# Side-chain recognition between a minibinder and L-threonylcarbamoyladenylate synthase

The target is a bacterial L-threonylcarbamoyladenylate synthase, an enzyme that makes a precursor for tRNA modification. Its site combines loops with neighboring helices and strands, and the binder is a helical protein of 67 residues. All structures and binding outcomes described here are computed rather than measured.

Target sequence: MSSTPVITIDPGNPDPSLIQEAAGLLRQGRILAYPTETFYGLGADAGNEAAIEKLFGIKGRSFSNPIPILMGAEDELDSLVEEVPETARRLMGAFWPGPLTLVFRAAPSLSPRLTAHTGLIGIRISSHPIARSLAQALGAPLTTTSANLSGGKECVTAQEVARTIGSLLDGIVDGGRTPGLAGSTVVNVAEDPPQLLRVGMIPEGEITKVLRGRALK

Starting binder sequence: RLDVDLEEWEQDDDYLIAAVMIRQGSKEQLLDFIAYSKKEVEKSGDPGRVRNTEAIIRALEQAAAAR

Co-folded model of the target and the binder:
């Protein structure tokens, strides 16, 4: 009998006790799917090595590809990255919280498992009330890879997650339908000039406007 | 010449950072990453992860050779 638990949380007014329940599961090393402002994400406590290994297994994710993370608040950033370039600060000010992932040079203290030994880490502060509240309640970085098998189609409802990978998860936070038009826009700020790696929900023109004519690679 | 479409990899969360390493990594960074990835493949019993990682290793080797 497959009966992956579903925790239904109102995205318009997330119940703090349900957020704490889900965060408690994450702290125990459990793997949950949860909604973001893009697609449903697949969450683990990024400080829990066993949870990270389980996440790689669920995804079929290569050993060579690091997992992006959500922060709950901007003041967590300095412990996660070697430095925050001025260009990154401009992009953060303009688009965070929101569907922008910035790739930084990872702090030396971050687990090589999280970075997959690349020395790079993708970071976002989600604007989705549930995702943001989960990251804040967890008190540690929360993984945010898409809730689907590697190479599969992204999910925009908890029902799609349940039908495709639900039996592999410890739970699903159902926060309704996500926008699902595109993934996050991704900018590598570990390089100067920064490099636009993927155009997602934020158009390239909005990125270049914030950089005030600085070239993108 | 790479056997993979880096533009396609850049659209896939699960391959994006590998694509970045291939485009921008120094030869030393690529070789270190290849060595790490090969060790992980040797230890793994997960066919899906092995297959995906071997595809990345081939692309890294081609990029390193071109450096």
């Amino acid at each position: 009998m497959s009966s992956t638990p579903v925790i239904t949380i109102d995205p318009g007014n997330p119940d703090p006790s349900l957020i704490q329940e889900a965060a408690g599961l994450l702290r125990q090393g459990r793997i949950l799917a949860y909604p973001t402002e893009t697609f449903y994400g697949l969450g683990a406590d990024a400080g829990n090595e066993a949870a990270i290994e389980k996440l790689f297994g669920i995804k079929g994710r290569s050993f060579s590809n690091p997992i992006p993370i959500l922060m709950g608040a901007e003041d967590e950033l300095d412990s996660l990255v070697e430095e925050v370039p001025e260009t990154a600060r401009r992009l953060m000010g303009a688009f965070w919280p929101g569907p922008l992932t910035l790739v930084f040079r990872a702090a030396p203290s971050l687990s090589p498992r999280l970075t997959a030994h690349t020395g790079l880490i993708g970071i976002r502060i989600s604007s989705h009330p549930i995702a943001r509240s989960l990251a804040q309640a967890l008190g540690a970085p929360l993984t945010t890879t898409s809730a689907n098998l590697s190479g599969g189609k992204e999910c925009v409802t908890a029902q799609e997650v349940a039908r495709t990978i639900g039996s592999l998860l410890d739970g699903i936070v159902d926060g309704g339908r996500t926008p699902g038009l595109a993934g996050s826009t991704v900018v590598n700020v570990a390089e100067d000039p920064p490099q636009l790696l993927r155009v997602g929900m934020i158009p390239e023109g909005e990125i270049t406007k914030v950089l005030r004519g600085r070239a993108l690679k | 010449r790479l056997d993979v479409d880096l533009e396609e990899w850049e659209q896939d969360d699960d391959y994006l950072i590998a694509a970045v390493m291939i485009r921008q990594g120094s030869k030393e960074q690529l070789l270190d990453f290849i060595a790490y990835s090969k060790k992980e493949v040797e230890k793994s019993g997960d066919p899906g992860r092995v297959r995906n990682t071997e595809a990345i290793i081939r692309a890294l080797e081609q990029a390193a050779a071109a450096r």

The target loop from G60 to P66 offers exposed backbone groups and the aromatic ring of F63. Elsewhere in the site, the target presents a loop containing A116, H117 and T118, and a strand surface bearing V186, Q195, L197 and R198. Each variant is compared with the working design, meaning the best binder so far, which is initially the starting sequence.

## D13A+F33E

Binder loop residue D13 forms a salt bridge with target R198, and its backbone hydrogen-bonds to R61 and N65. Binder F33, in helix 3, rests against target S64 and T118. Mutating both has a negative predicted effect, and the variant cannot be placed reliably on the target. Either the lost charge pair or a carboxylate at a packing position could be responsible.

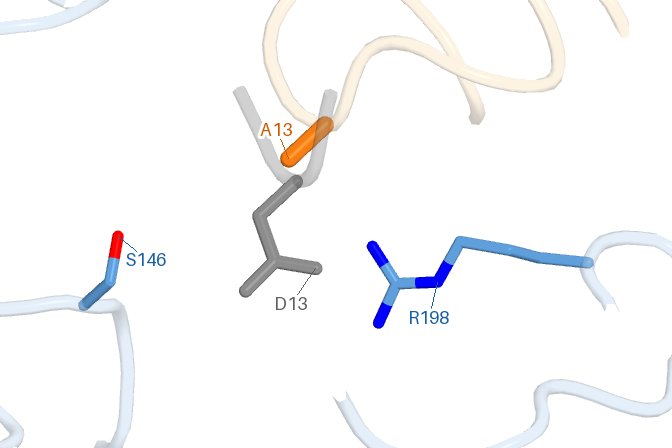
D13A is shown with target S146 and R198, with the old side chain in gray, the new one in orange and target residues in blue. Only one of the repeated predictions is pictured each time, with dashes for its possible hydrogen bonds; a bond that most other predictions lack is treated as absent in the text.

## T53V

In helix 4, binder T53 lies against target F63 and hydrogen-bonds to its backbone. The predicted effect of valine is negative, with no dependable model of the complex. Because valine has nearly the shape of threonine but a methyl in place of the hydroxyl, the missing hydrogen bond is the likely cause.

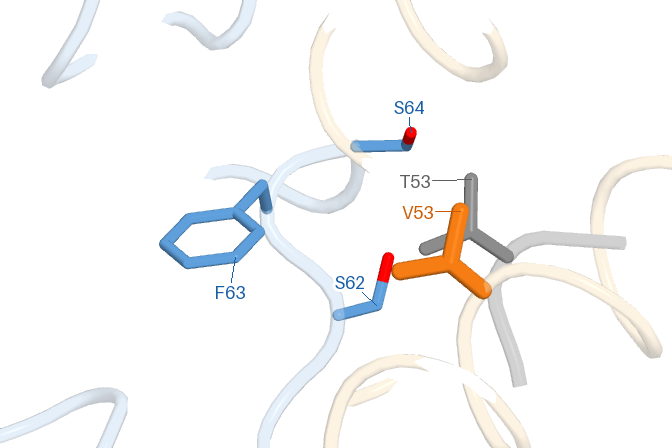
T53V is shown beside target S62, F63 and S64.

## Y36F+E40F

Two residues of binder helix 3 become phenylalanine: Y36, which touches target A116 and H117, and E40, which touches target F63. The predicted effect is strongly negative, and the binding geometry is uncertain. Both mutations remove polar groups, suggesting that this face needs more than hydrophobic contact, although their separate costs are unknown.

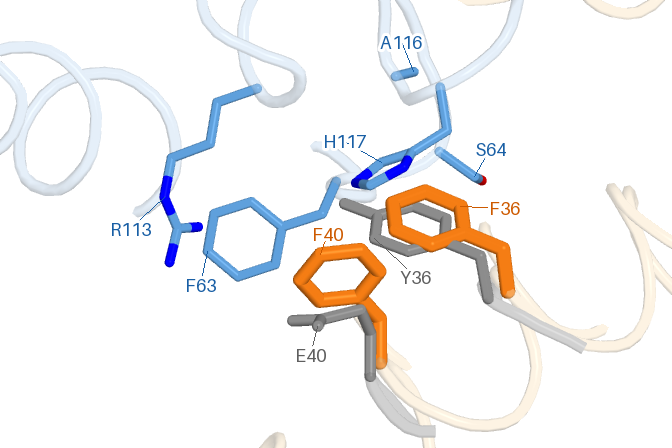
Y36F+E40F appears with target F63, S64, R113, A116 and H117.

## D14Y+Q24Y

Binder loop residue D14 forms salt bridges with target K59 and R61 and hydrogen bonds with N65, T145 and S150. Q24, in binder helix 2, hydrogen-bonds to target Q195. With tyrosine at both positions the predicted effect is neutral, and the working design stays. The binder adopts a different pose, where Y14 has no stable partner and Y24 lies against target T118, bonding to its backbone. A similar outcome can thus conceal a different interface.

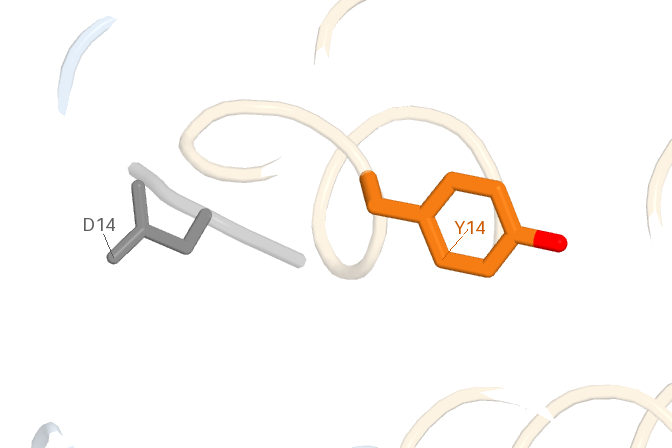
D14Y is shown with the old binder superimposed on the new pose and no target residue near enough to draw.

## L16H

L16, in binder helix 2, packs against target V186 and L197. Histidine here gives a negative predicted effect and leaves the placement unresolved. Its polar ring is probably a poor match for these aliphatic side chains, which offer it no hydrogen bonds in exchange for lost water.

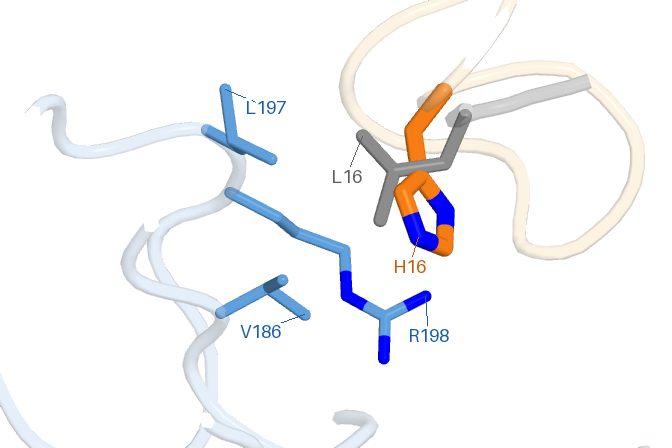
L16H is drawn with target V186, L197 and R198.

## A18V+R49A

Binder A18, in helix 2, only grazes target N65. Binder R49, in helix 4, forms a salt bridge with target E53, touches F56, G60 and F63, and bonds to the backbone of R61. The predicted effect of the pair is positive, and both mutations enter the working design.

V18 now packs against target S64, while A49 keeps contact with F63. New hydrogen bonds join binder D32, Y36 and T53 to target H117, the F63 backbone and S62, respectively, although binder D13 loses its bond to R61. Added packing from valine, closer seating without arginine, or both may explain the gain.

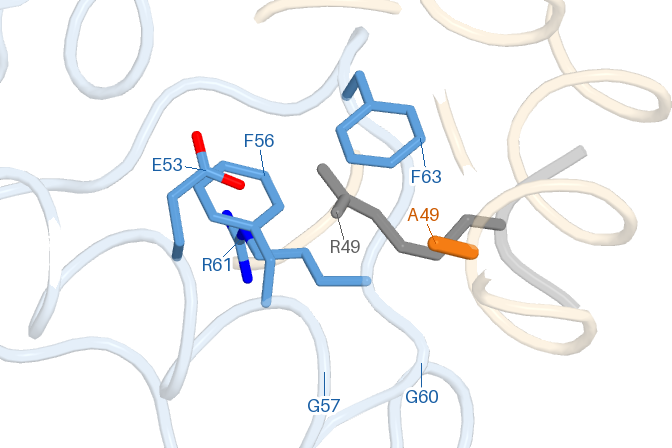
R49A is shown among target E53, F56, G57, G60, R61 and F63.

## I56S

Binder I56, in helix 4, leans on target S64. Serine is about neutral in its predicted effect and is not kept. It hydrogen-bonds to target S62, while binder T53 loses its bond to that residue and Y36 its bond to the target F63 backbone. The gains and losses may simply cancel.

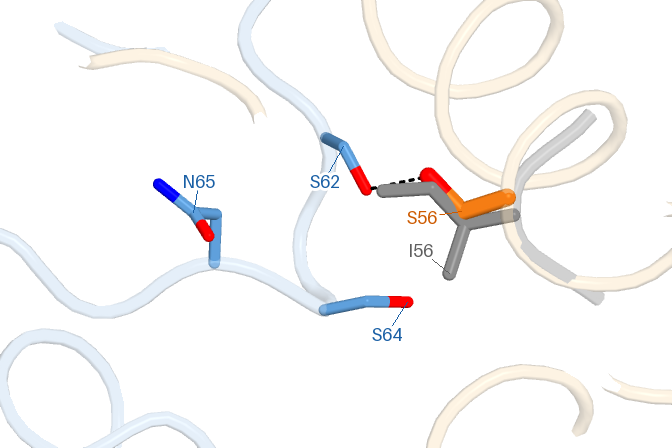
I56S appears beside target S62, S64 and N65.

## D14F

Phenylalanine replaces binder D14, removing the carboxylate that pairs with target K59 and R61 and bonds to T145. The predicted effect is neutral, so aspartate remains. The ring lies against target K59, S62, N65, I67 and S150, and the backbone bond to N65 survives. Binder E10 and Q11 gain backbone bonds to target R198, while helix 3 loses some contacts. Broad packing appears to compensate for the missing salt bridges.

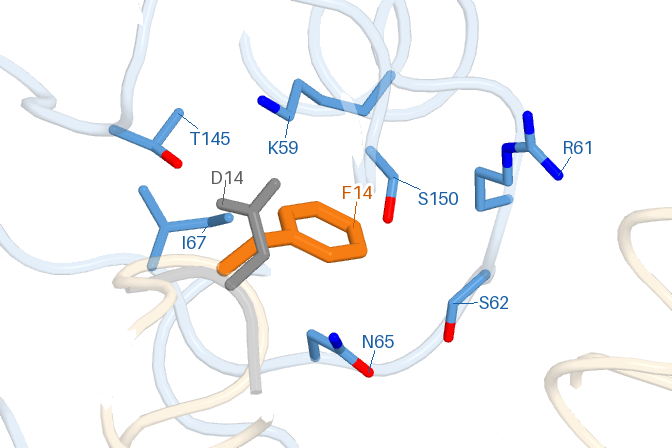
D14F is drawn with target K59, R61, S62, N65, I67, T145 and S150.

## D13H

In the working design, binder loop residue D13 still forms its salt bridge with target R198. For histidine the predicted effect is negative. H13 touches R198 and hydrogen-bonds to it, but binder Q11 loses contact with that arginine. A mostly uncharged ring is probably a weaker partner for it than a carboxylate.

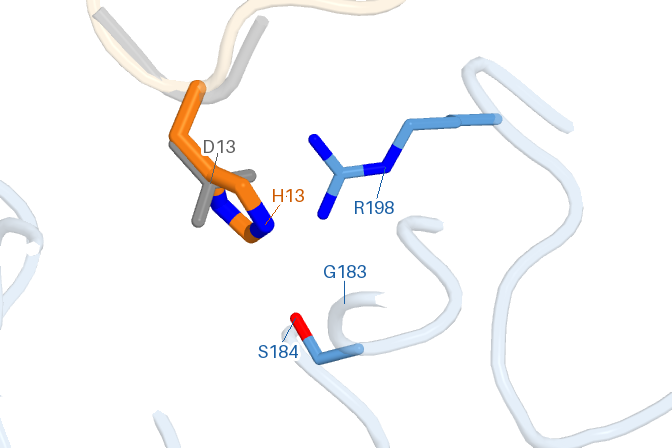
D13H is shown near target G183, S184 and R198.

## N52Q

Binder N52, in helix 4, bonds to the backbone of target G60 and rests on S62. Lengthening it by one methylene has a negative predicted effect. Q52 bonds instead to target N65 and the S62 backbone, while binder D14 loses its bond to target T145. The shorter amide seems better spaced for this loop.

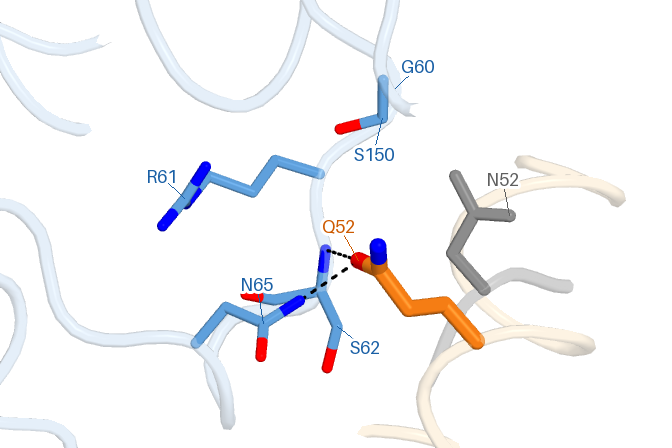
N52Q appears with target G60, R61, S62, N65 and S150.

## D14Q

This mutation puts a neutral amide at binder D14, the partner of target K59, R61 and T145. The predicted effect is negative. Q14 touches target R61, hydrogen-bonds to S150 and keeps the backbone bond to N65, but forms no salt bridge. Glutamine plausibly gives up the charge without supplying the broad packing of phenylalanine.

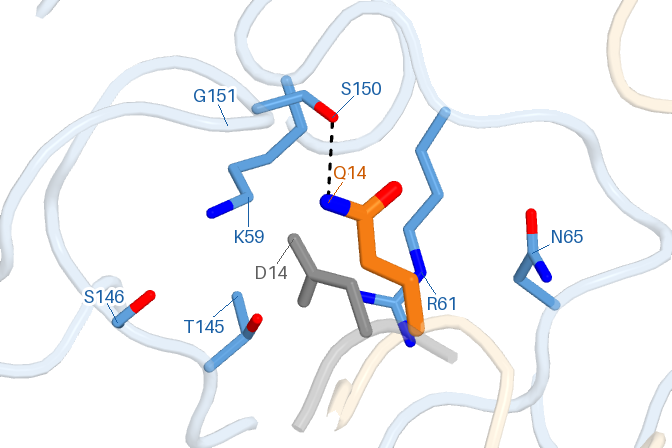
D14Q is shown among target K59, R61, N65, T145, S146, S150 and G151.

## A49L

Binder A49 meets target F63 from helix 4. With leucine the predicted effect is negative, so alanine stays. L49 also reaches target G60 and R61, but binder T53 loses its bond to the F63 backbone, and binder D32 and F33 part from target H117. Extra bulk here may hold the neighboring residues away from their partners.

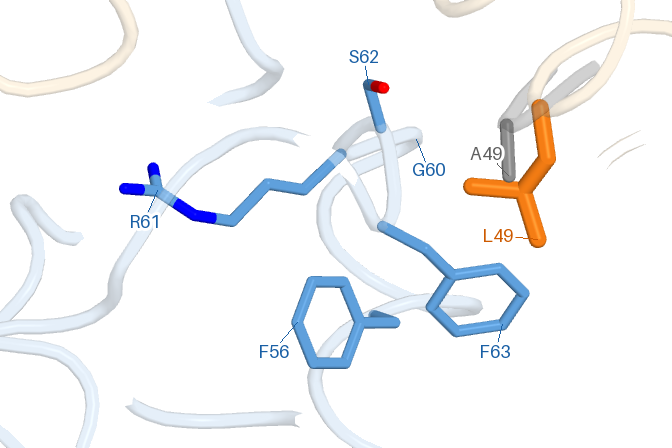
A49L is drawn with target F56, G60, R61, S62 and F63.

## Q24L

Leucine takes the place of Q24 in binder helix 2, the hydrogen-bond partner of target Q195. The mutation is negative in its predicted effect. L24 only brushes Q195, and its side chain cannot hydrogen-bond, so it probably surrenders a polar contact for little packing in return.

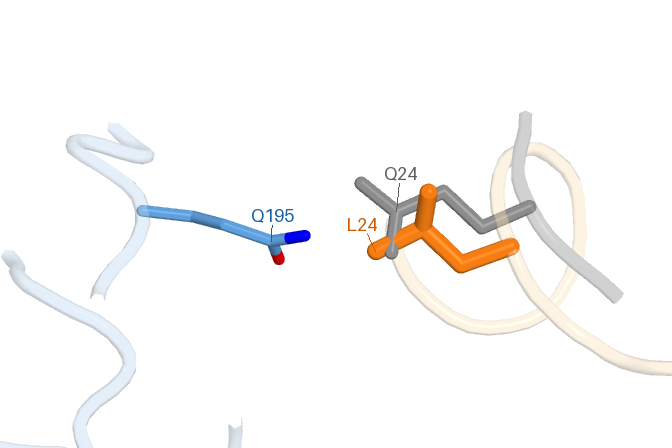
Q24L is shown beside target Q195.

## M21T

Binder M21, in helix 2, has no persistent contact with the target. Threonine produces a strongly negative predicted effect, and no reliable complex emerges. Interface contacts do not explain this. Methionine may support the binder's own fold, which a shorter, β-branched residue with lower helix propensity could disturb.

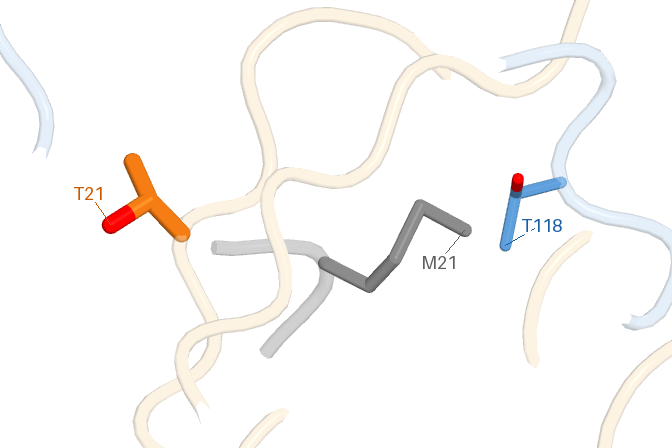
M21T is shown near target T118, with the variant superimposed on the earlier design's pose.

## I56V

Valine shortens binder I56, the helix 4 residue against target S64, by one carbon. The predicted effect is positive, and the mutation joins the working design. V56 makes only glancing contact with target S62 and S64, while binder V18 gains packing against target N65. A smaller side chain may let the target loop settle, and the neutral result with serine suggests that it must also stay nonpolar to help.

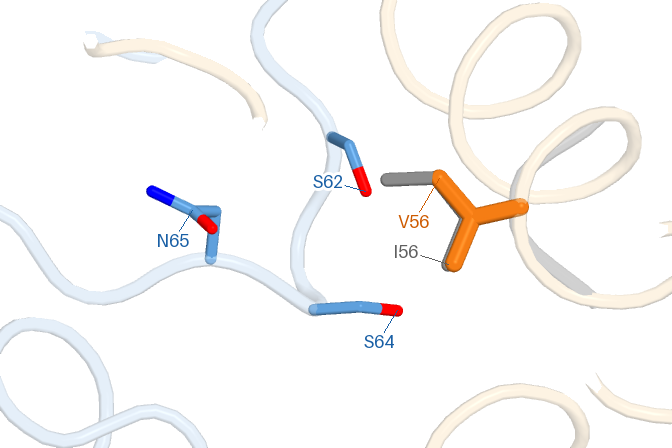
I56V appears with target S62, S64 and N65.

## E10A

E10, in binder helix 1, makes only marginal contact with target R198. Alanine has a negative predicted effect. Its contact with R198 is equally faint, so the contacts offer no explanation. The loss of longer-range attraction between glutamate and arginine is one possibility.

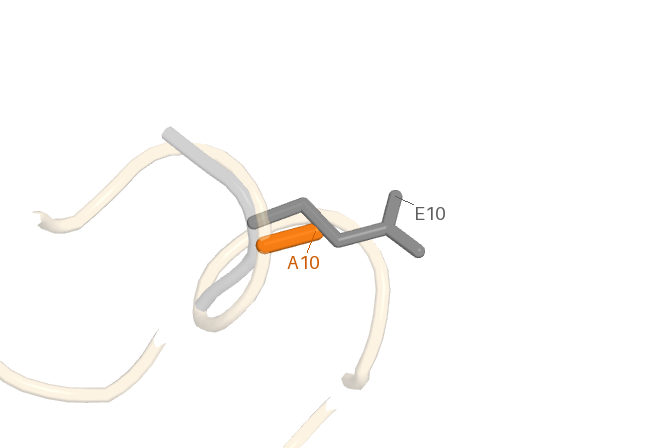
E10A is shown with no target residue close enough to draw.

## F33L

In the working design, F33 of binder helix 3 touches target S64, H117 and T118. For leucine the predicted effect is positive, and it is carried forward. L33 retains S64 and T118 but releases H117, as does binder D32. Binder L16 gains a backbone bond to target N65, I17 reaches target V103, and Y36 moves its hydrogen bond from the target backbone at F63 to that at P112. The smaller hydrophobic residue may allow a better overall fit.

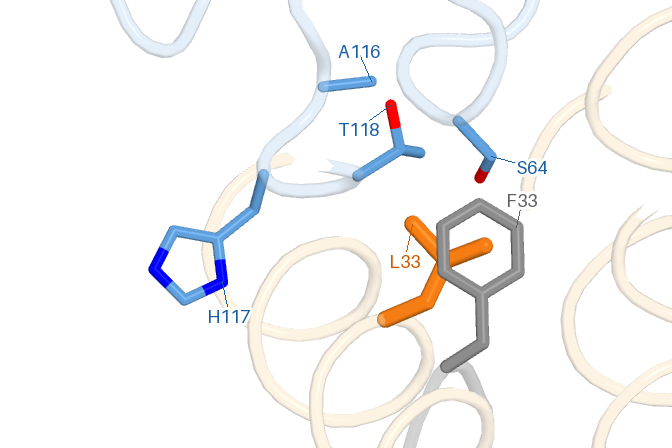
F33L is drawn with target S64, A116, H117 and T118.

## S44I+G48Y

Binder loop residue S44 rests on target F63, and G48, in helix 4, scarcely reaches target G60. Enlarging both gives a negative predicted effect, and neither mutation is kept. I44 still touches F63, and Y48 packs against G60 and bonds to the target S150 backbone, but binder T53 loses its packing against F63. Either larger residue may be displacing helix 4.

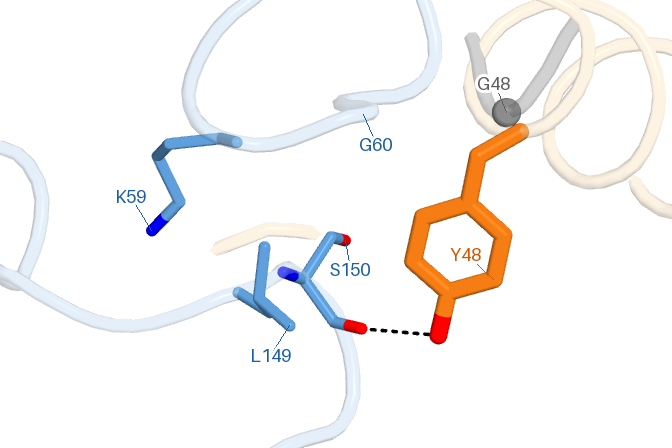
G48Y is shown with target K59, G60, L149 and S150.

## The final design: A18V+F33L+R49A+I56V

The best design of the series carries these four mutations. Their combined predicted effect relative to the start is strongly positive, and the interface is modelled with confidence.

Final binder sequence: RLDVDLEEWEQDDDYLIVAVMIRQGSKEQLLDLIAYSKKEVEKSGDPGAVRNTEAVIRALEQAAAAR

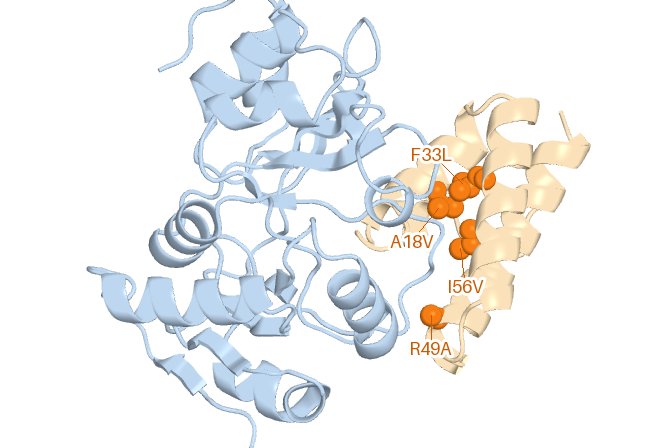
The whole final complex is shown with the target in pale blue, the binder in pale orange and the side chains that differ from the start as orange spheres.

## What this target wants from a binder

The predictions favor a close fit around the target loop from G60 to P66. The backbones of binder D13, L16, I17 and V18 hydrogen-bond to target N65, while binder S37, N52 and T53 bond to target S64, G60 and F63, respectively. The short amide at binder position 52 and the hydroxyl at 53 are preferred even over close analogues. Around them, modest nonpolar side chains fare best: leucine at 33, valine at 56, and valine at 18 together with alanine at 49.

Near the target's basic residues, the predictions favor acids at binder positions 10 and 13. Position 14 accepts either aspartate for charge pairing or phenylalanine for packing. Along the target strands, leucine at binder position 16 suits V186 and L197, and glutamine at 24 suits Q195.

The predictions argue against extra bulk at binder position 49 or at 44 and 48 together, against phenylalanine at both 36 and 40, and against threonine in place of M21. A side chain that adds contacts can still worsen predicted binding, and one that hardly meets the target can still matter.